Scientist: The target is a Mor transcription activator domain-containing protein from Gammaproteobacteria.

Target sequence: MAHQYDTQLLPESIRELIDVVGLQAALAIVEERGGVRLFVPKIYKPDHWLCKLIGTDPAAKLIAYYGGEEIEISRCAAALNAVKEHQIANSDASNSELARQYGYTERGIRKLRRRVEERDGINTSQIGLFD

Starting minibinder sequence: MNEDLVRLARLYARGEISKEELERELRRLVERGEIDPDRALRELRSRLKYIKGRVPDEEFDAYAMIYPIIAQIAKERERQ

Co-folded model of the target and the binder:
Amino acid sequence: MAHQYDTQLLPESIRELIDVVGLQAALAIVEERGGVRLFVPKIYKPDHWLCKLIGTDPAAKLIAYYGGEEIEISRCAAALNAVKEHQIANSDASNSELARQYGYTERGIRKLRRRVEERDGINTSQIGLFD
Amino acid sequence: MNEDLVRLARLYARGEISKEELERELRRLVERGEIDPDRALRELRSRLKYIKGRVPDEEFDAYAMIYPIIAQIAKERERQ
């Protein structure tokens, strides 16, 4: 089944990372280590900086999948953040639920939804459709 | 992969045992020599890579949870 959001423009290594740890955790990693190689430890330690950065559950998945490996982290934070915003804006969850989940205010979610709609509508207007 | 480990993963994925019960049973298997922790970690890694995108999230998450538990057990056995 096709994904609701298209991530095909992201590097394959980042798409795989998203599949393993989730979009929000992947974005945090890219923001922290974009442009460098990340060595993933073999052993899970709750106080490890990865656990503090992305949480214990995503860190456990990262270590289980990549432990002992070195991952190249592409500089793609802007693209990844755009994917995140698109997913938030197109979510069926309430603004209150999204605000709580992502650390925004409800007003912030409403502004984000409007910004994404204008961005997508601008692309449609470039094709020559207006409403 | 050890059949008891697979069974525990399925029970945990179904919510039939808690994380604490899972950890207790995994410790028992290692202490009895029924699983070798280093081999289990390698097999878990291979399994996770194979099942990614092919199984329900609950099953993937169960194996991903088992990995750090066994890694911790292995670390404790190497202590002085």

Colleague: The structures and binding effects are all predicted rather than measured, so they may be mistaken.

Scientist: The first round is F60Y, in binder helix 4, where the phenylalanine only grazes target V20 and Y65. Does it impair binding?

Colleague: Yes, predicted binding is impaired, and the mutant has no reliable placement on the target. The added hydroxyl may be unwelcome in nonpolar surroundings. The starting design remains the parent sequence.

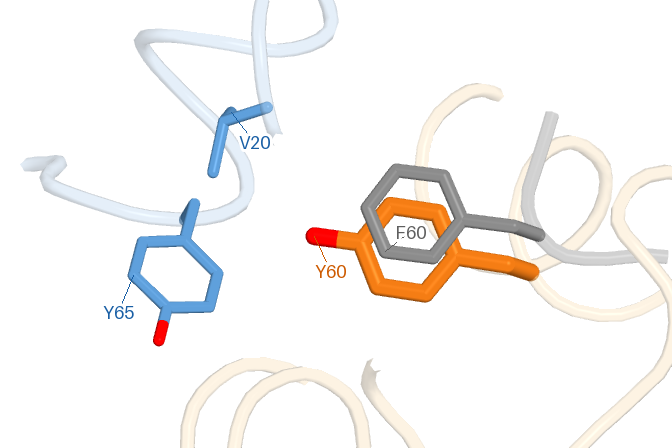
F60Y beside target V20 and Y65, with the old side chain in gray, the new one in orange and target residues in blue. In every panel, a dashed line is a polar contact in that particular model; the text counts only contacts that most of the models share.

Scientist: Binder K49, in helix 3, rests against target Y65, hydrogen-bonds to its backbone and forms a salt bridge with target E69. Tell me whether K49S leaves binding better or worse.

Colleague: Far worse in the prediction, with no dependable binding arrangement. Serine is probably too short to reach target Y65, and it has no charge to pair with E69.

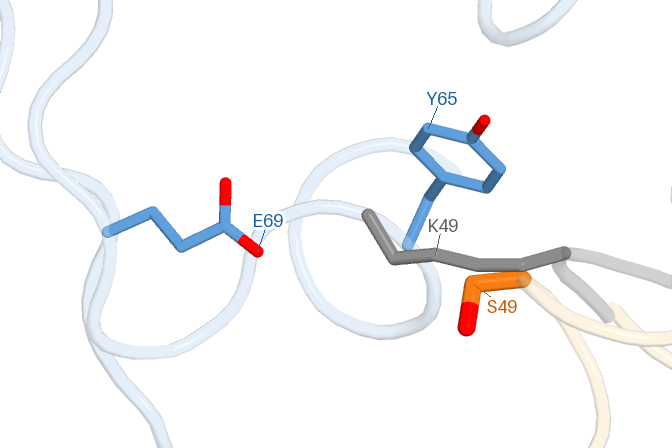
K49S with target Y65 and E69.

Scientist: Back to binder F60 and its faint contact with target V20 and Y65. Sort F60Q: stronger binder, weaker binder or no change?

Colleague: A much weaker predicted binder, whose position is uncertain. Such faint contacts hardly explain that. Both replacements add polarity, so the nonpolar ring may support the binder's own packing beside the interface.

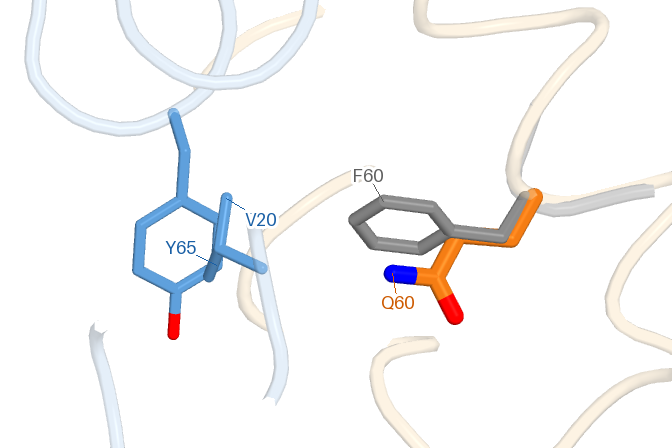
F60Q laid onto the earlier design's pose, near target V20 and Y65.

Scientist: Next come R45E, K49E and D61N together. Binder R45, in helix 3, lies against target A64, Y65 and G67, hydrogen-bonds to the backbone of A64 and G67, and shares target E69 as a salt-bridge partner with binder K49. Binder D61, in helix 4, pairs with target K61. Is binding preserved, improved or reduced?

Colleague: Sharply reduced, as modelled, and no convincing complex emerges. The glutamates would likely repel target E69, while asparagine gives up the charge that attracts target K61. Their separate shares are unknown.

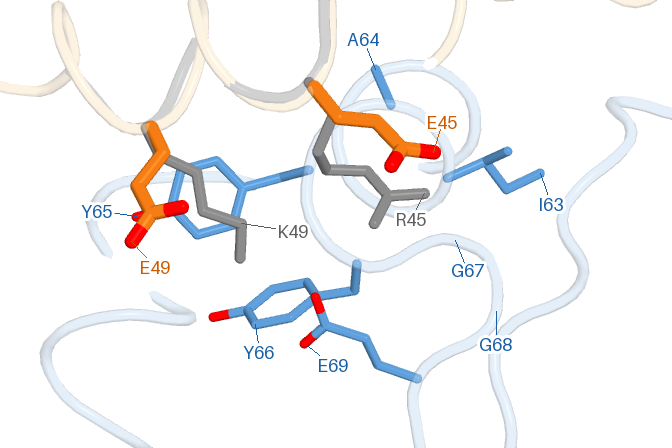
R45E and K49E laid onto the earlier design's pose, along target I63 through E69.

Scientist: Does R45A alone, removing the arginine that reaches the target backbone and E69, bring stronger binding than the parent sequence?

Colleague: No, predicted binding weakens, and the docking is unresolved. A methyl side chain offers neither hydrogen bonds nor charge, which plausibly accounts for the loss.

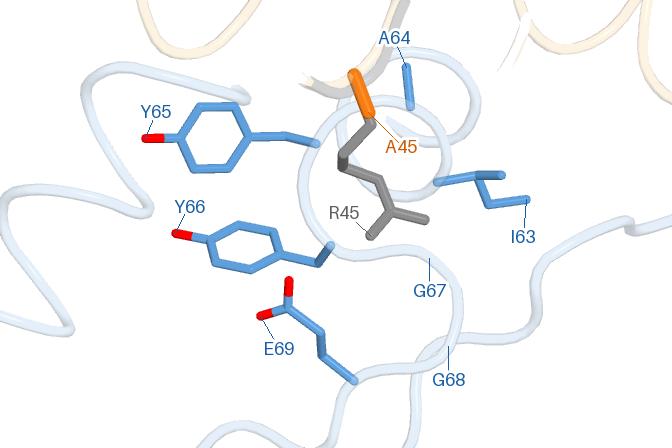
R45A beside target I63 through E69.

Scientist: Now A64M, Y67F and A71D, all in helix 4. Binder A64 touches target K61, binder Y67 touches target A64, and binder A71 has no consistent partner. Would these be a gain or a loss?

Colleague: Neither, by prediction, so they are not kept. Binder M64 touches target K61 and Y65, binder F67 still meets target A64, and binder D71 brushes target Y44. The binder shifts, and its R45 loses its hydrogen bonds to the target backbone and its contact with Y65. Gains and losses may cancel.

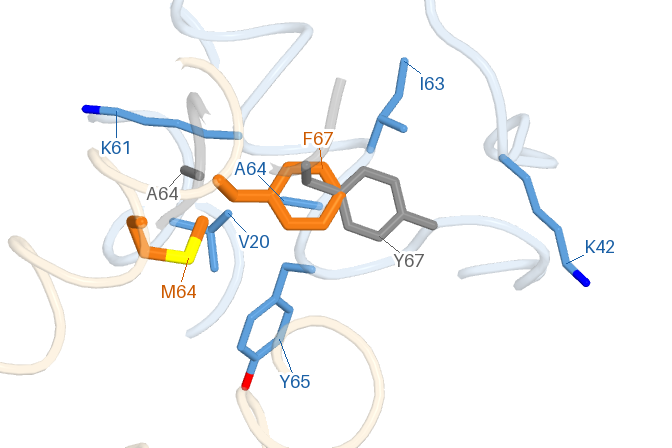
A64M and Y67F among target V20, K42, K61, I63, A64 and Y65.

Scientist: Binder L48, in helix 3, sits against target A64. Does L48S impair binding?

Colleague: Yes, binding is expected to suffer, and the binder cannot be placed with confidence. Leucine probably covers the target's alanine in a way that small, polar serine cannot.

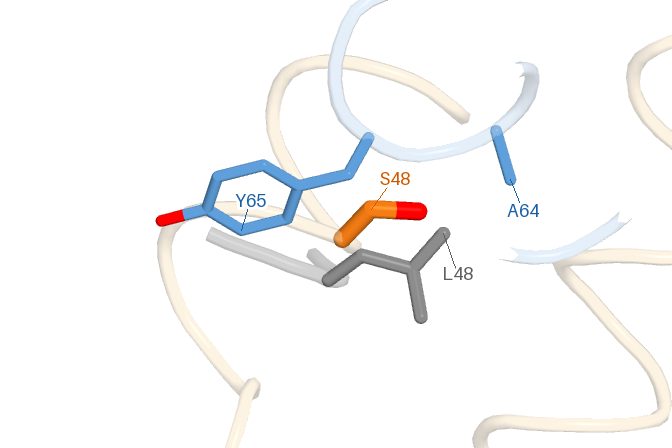
L48S with target A64 and Y65.

Scientist: Take binder A64 alone, which leans on target K61. Does A64R leave binding better or worse than the parent sequence?

Colleague: Much worse, according to the prediction, with no trustworthy bound structure. Arginine would put a bulky positive group beside the target's lysine, so repulsion and crowding are both plausible.

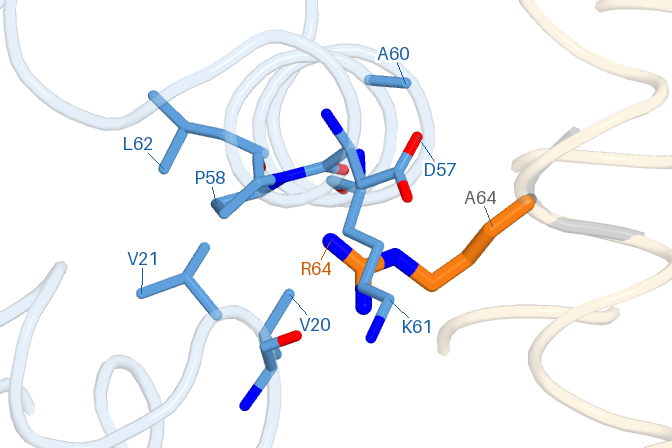
A64R laid onto the earlier design's pose, with target residues including V20, D57 and K61.

Scientist: For that same alanine against target K61, where does A64L belong: stronger binder, weaker binder or no change?

Colleague: A far stronger predicted binder, and it becomes the parent sequence. Binder L64 contacts target V20 and Y65 as well as K61. Elsewhere, binder K19 gains a salt bridge with target D57, while binder R45 comes off target Y65. Leucine seems to fill a nonpolar space lined partly by the hydrocarbon stem of the target's lysine, without arginine's charge. Methionine also reaches toward it, but its accompanying mutations obscure its effect.

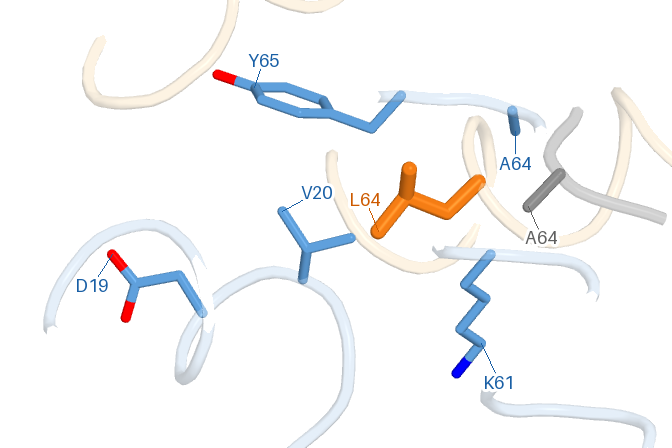
A64L among target D19, V20, K61, A64 and Y65.

Scientist: Farther along helix 4, binder K75 makes no lasting target contact. Is binding preserved, improved or reduced following K75Y?

Colleague: Improved in the prediction, so Y75 joins L64 in the parent sequence. The tyrosine lies against target P46, and aromatic rings often pack well on proline, which may explain the gain. Binder Y67 now also meets target I63, and binder A71 meets target Y44. Binder R45 trades a backbone hydrogen bond at target G67 for one at K42. Meanwhile, binder K49 loses its hydrogen bond to target Y65, and binder K52 leaves target E16.

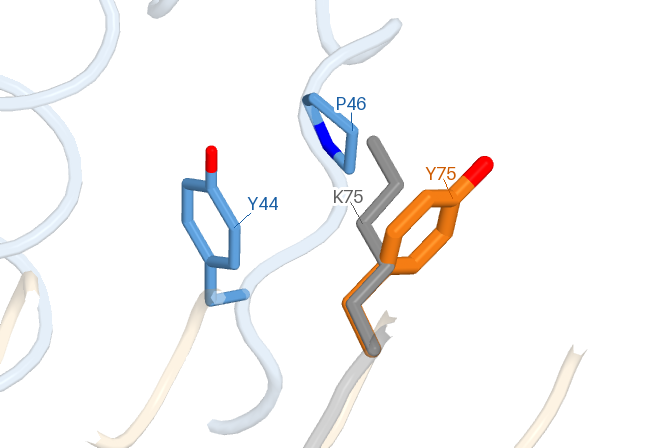
K75Y near target Y44 and P46, with the old binder laid onto the new pose.

Scientist: Binder Q72, also in helix 4, hydrogen-bonds to target Y44. Does Q72A bring about stronger binding?

Colleague: No, computed binding roughly matches the parent sequence, which keeps Q72. Alanine only skims target Y44. The hydrogen bond apparently adds little, perhaps because water can replace it.

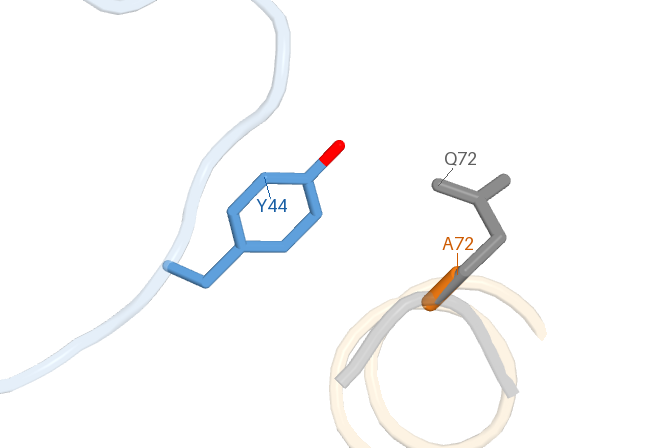
Q72A beside target Y44.

Scientist: This round combines L48F, K49I and F60S. All three binder residues now touch target Y65, with L48 also on target A64 and K49 paired with target E69. A gain or a loss?

Colleague: A large predicted loss. Binder F48 keeps the leucine's partners, but I49 and S60 lose steady contact. Binder K52 abandons target D19 for E69, and the backbone of binder G53 hydrogen-bonds to target E16 and Y65, apparently without compensating. Earlier rounds make binder positions 49 and 60 the likely culprits, though this one isolates neither.

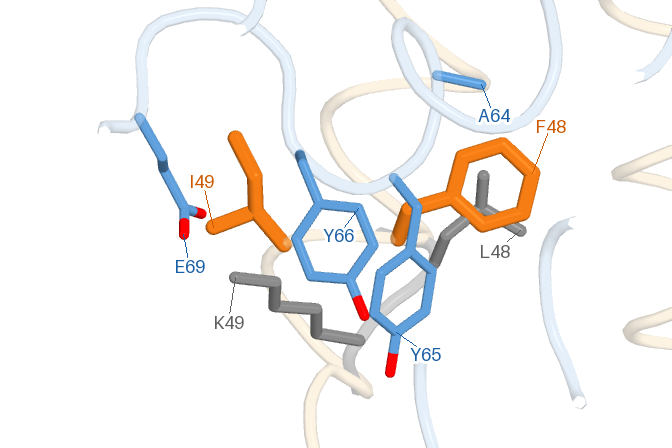
L48F and K49I with target A64, Y65, Y66 and E69.

Scientist: Binder Y75 rests on target P46. Does Y75M impair binding?

Colleague: Yes, modelled binding is impaired. Methionine merely brushes target Y44. Binder Y67 loses target I63, while binder A71 loses its packing and Q72 its hydrogen bond with target Y44. The flat ring may seat this stretch of helix better than flexible methionine or lysine can.

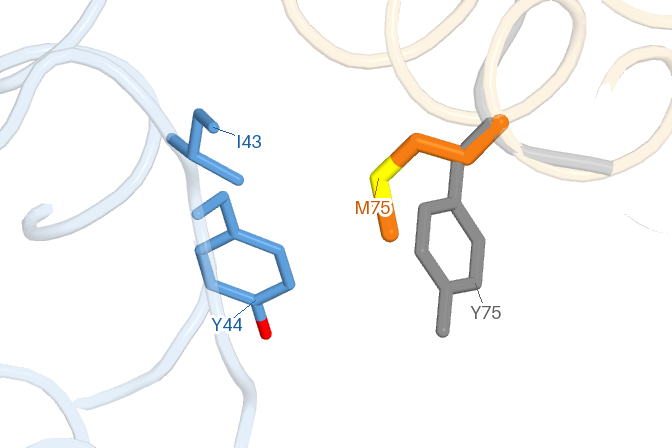
Y75M near target I43 and Y44, with the old binder laid onto the new pose.

Scientist: Consider L48D, K52F and Q72L. Binder L48 covers target A64 and Y65. Binder K52, in a loop, touches target Y65 and forms a salt bridge with D19, and binder Q72 hydrogen-bonds to target Y44. Is binding better or worse?

Colleague: Predicted to be far worse, with no clear docking position. Placing aspartate on a nonpolar patch and removing the lysine's salt bridge could both be costly, but the blame cannot be divided among the mutations.

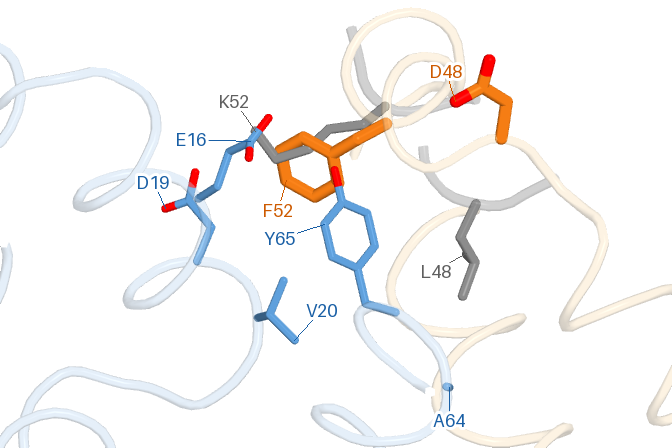
K52F and L48D among target E16, D19, V20, A64 and Y65.

Scientist: Now E31A, R47L and M65Q. Binder E31 in helix 2 and R47 in helix 3 have no regular target partners, and binder M65 in helix 4 just grazes target K61. Stronger binder, weaker binder or no change?

Colleague: A stronger binder by prediction, and all three enter the parent sequence. Binder Q65 hydrogen-bonds to target D57 and K61, as suits an amide that can both donate and accept. Binder R45 gains a backbone hydrogen bond to target I63, and binder K49 regains its own to target Y65, though binder L48 slips off that tyrosine. Glutamine is the tempting explanation, but binder A31 and L47, still without steady target contact, could help through the fold.

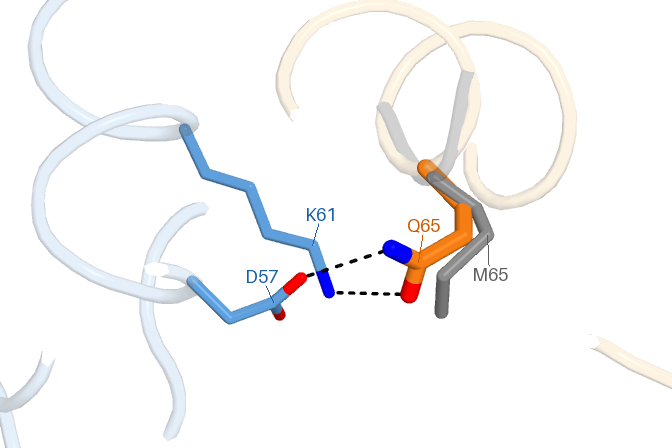
M65Q with target D57 and K61.

Scientist: Binder A71, in helix 4, sits against target Y44. Would A71T be a gain or a loss?

Colleague: A large loss, as computed, so alanine stays. Threonine still touches target Y44, while binder Q72 loses its hydrogen bond there. That hardly explains the drop, since Q72A is tolerated. Branched threonine may fit the helix or this close contact poorly. Aspartate appears here in a neutral round, but with other mutations and before this contact forms.

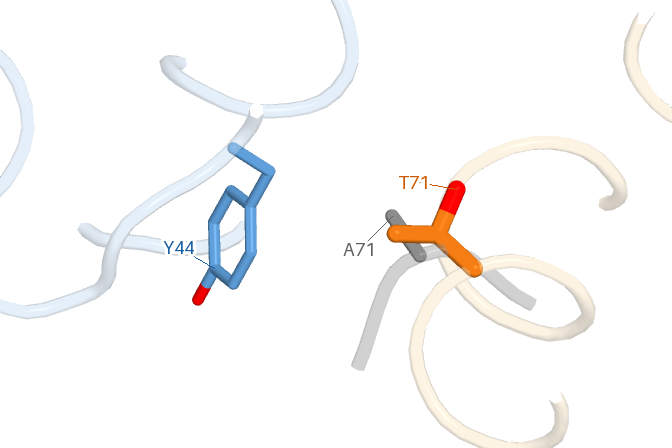
A71T beside target Y44.

Scientist: Which design is best overall?

Colleague: The one carrying E31A, R47L, A64L, M65Q and K75Y. It is predicted to bind far better than the start, with a confidently modelled interface.

Final sequence: MNEDLVRLARLYARGEISKEELERELRRLVARGEIDPDRALRELRSLLKYIKGRVPDEEFDAYLQIYPIIAQIAYERERQ

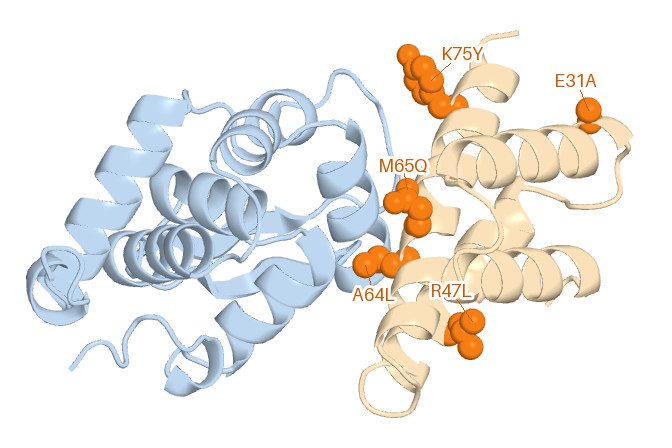
The whole final complex, with the target in pale blue, the binder in pale orange and side chains that differ from the start as orange spheres.

Scientist: What does this target want from a binder?

Colleague: The predictions favor nonpolar packing bordered by matching charges. The clearest gains come from leucine at binder position 64, against target V20 and K61, and tyrosine at binder position 75, against target K45 and P46. They also favor keeping binder L48 on target A64, binder F60 on target Y65 and small binder A71 on target Y44.

Around that packing, they favor long, positive side chains: binder R45 reaching the target backbone, binder K49 pairing with target E69 and, less certainly, binder K52 pairing with target D19. Binder Q65 appears to suit target D57 and K61, though it is never tested alone, while the hydrogen bond from binder Q72 looks dispensable.

On the binder, the predictions argue against shortening R45 or K49 or reversing their charges, polar replacements at 48 or 60, arginine at 64, threonine at 71 and methionine in place of the ring at 75.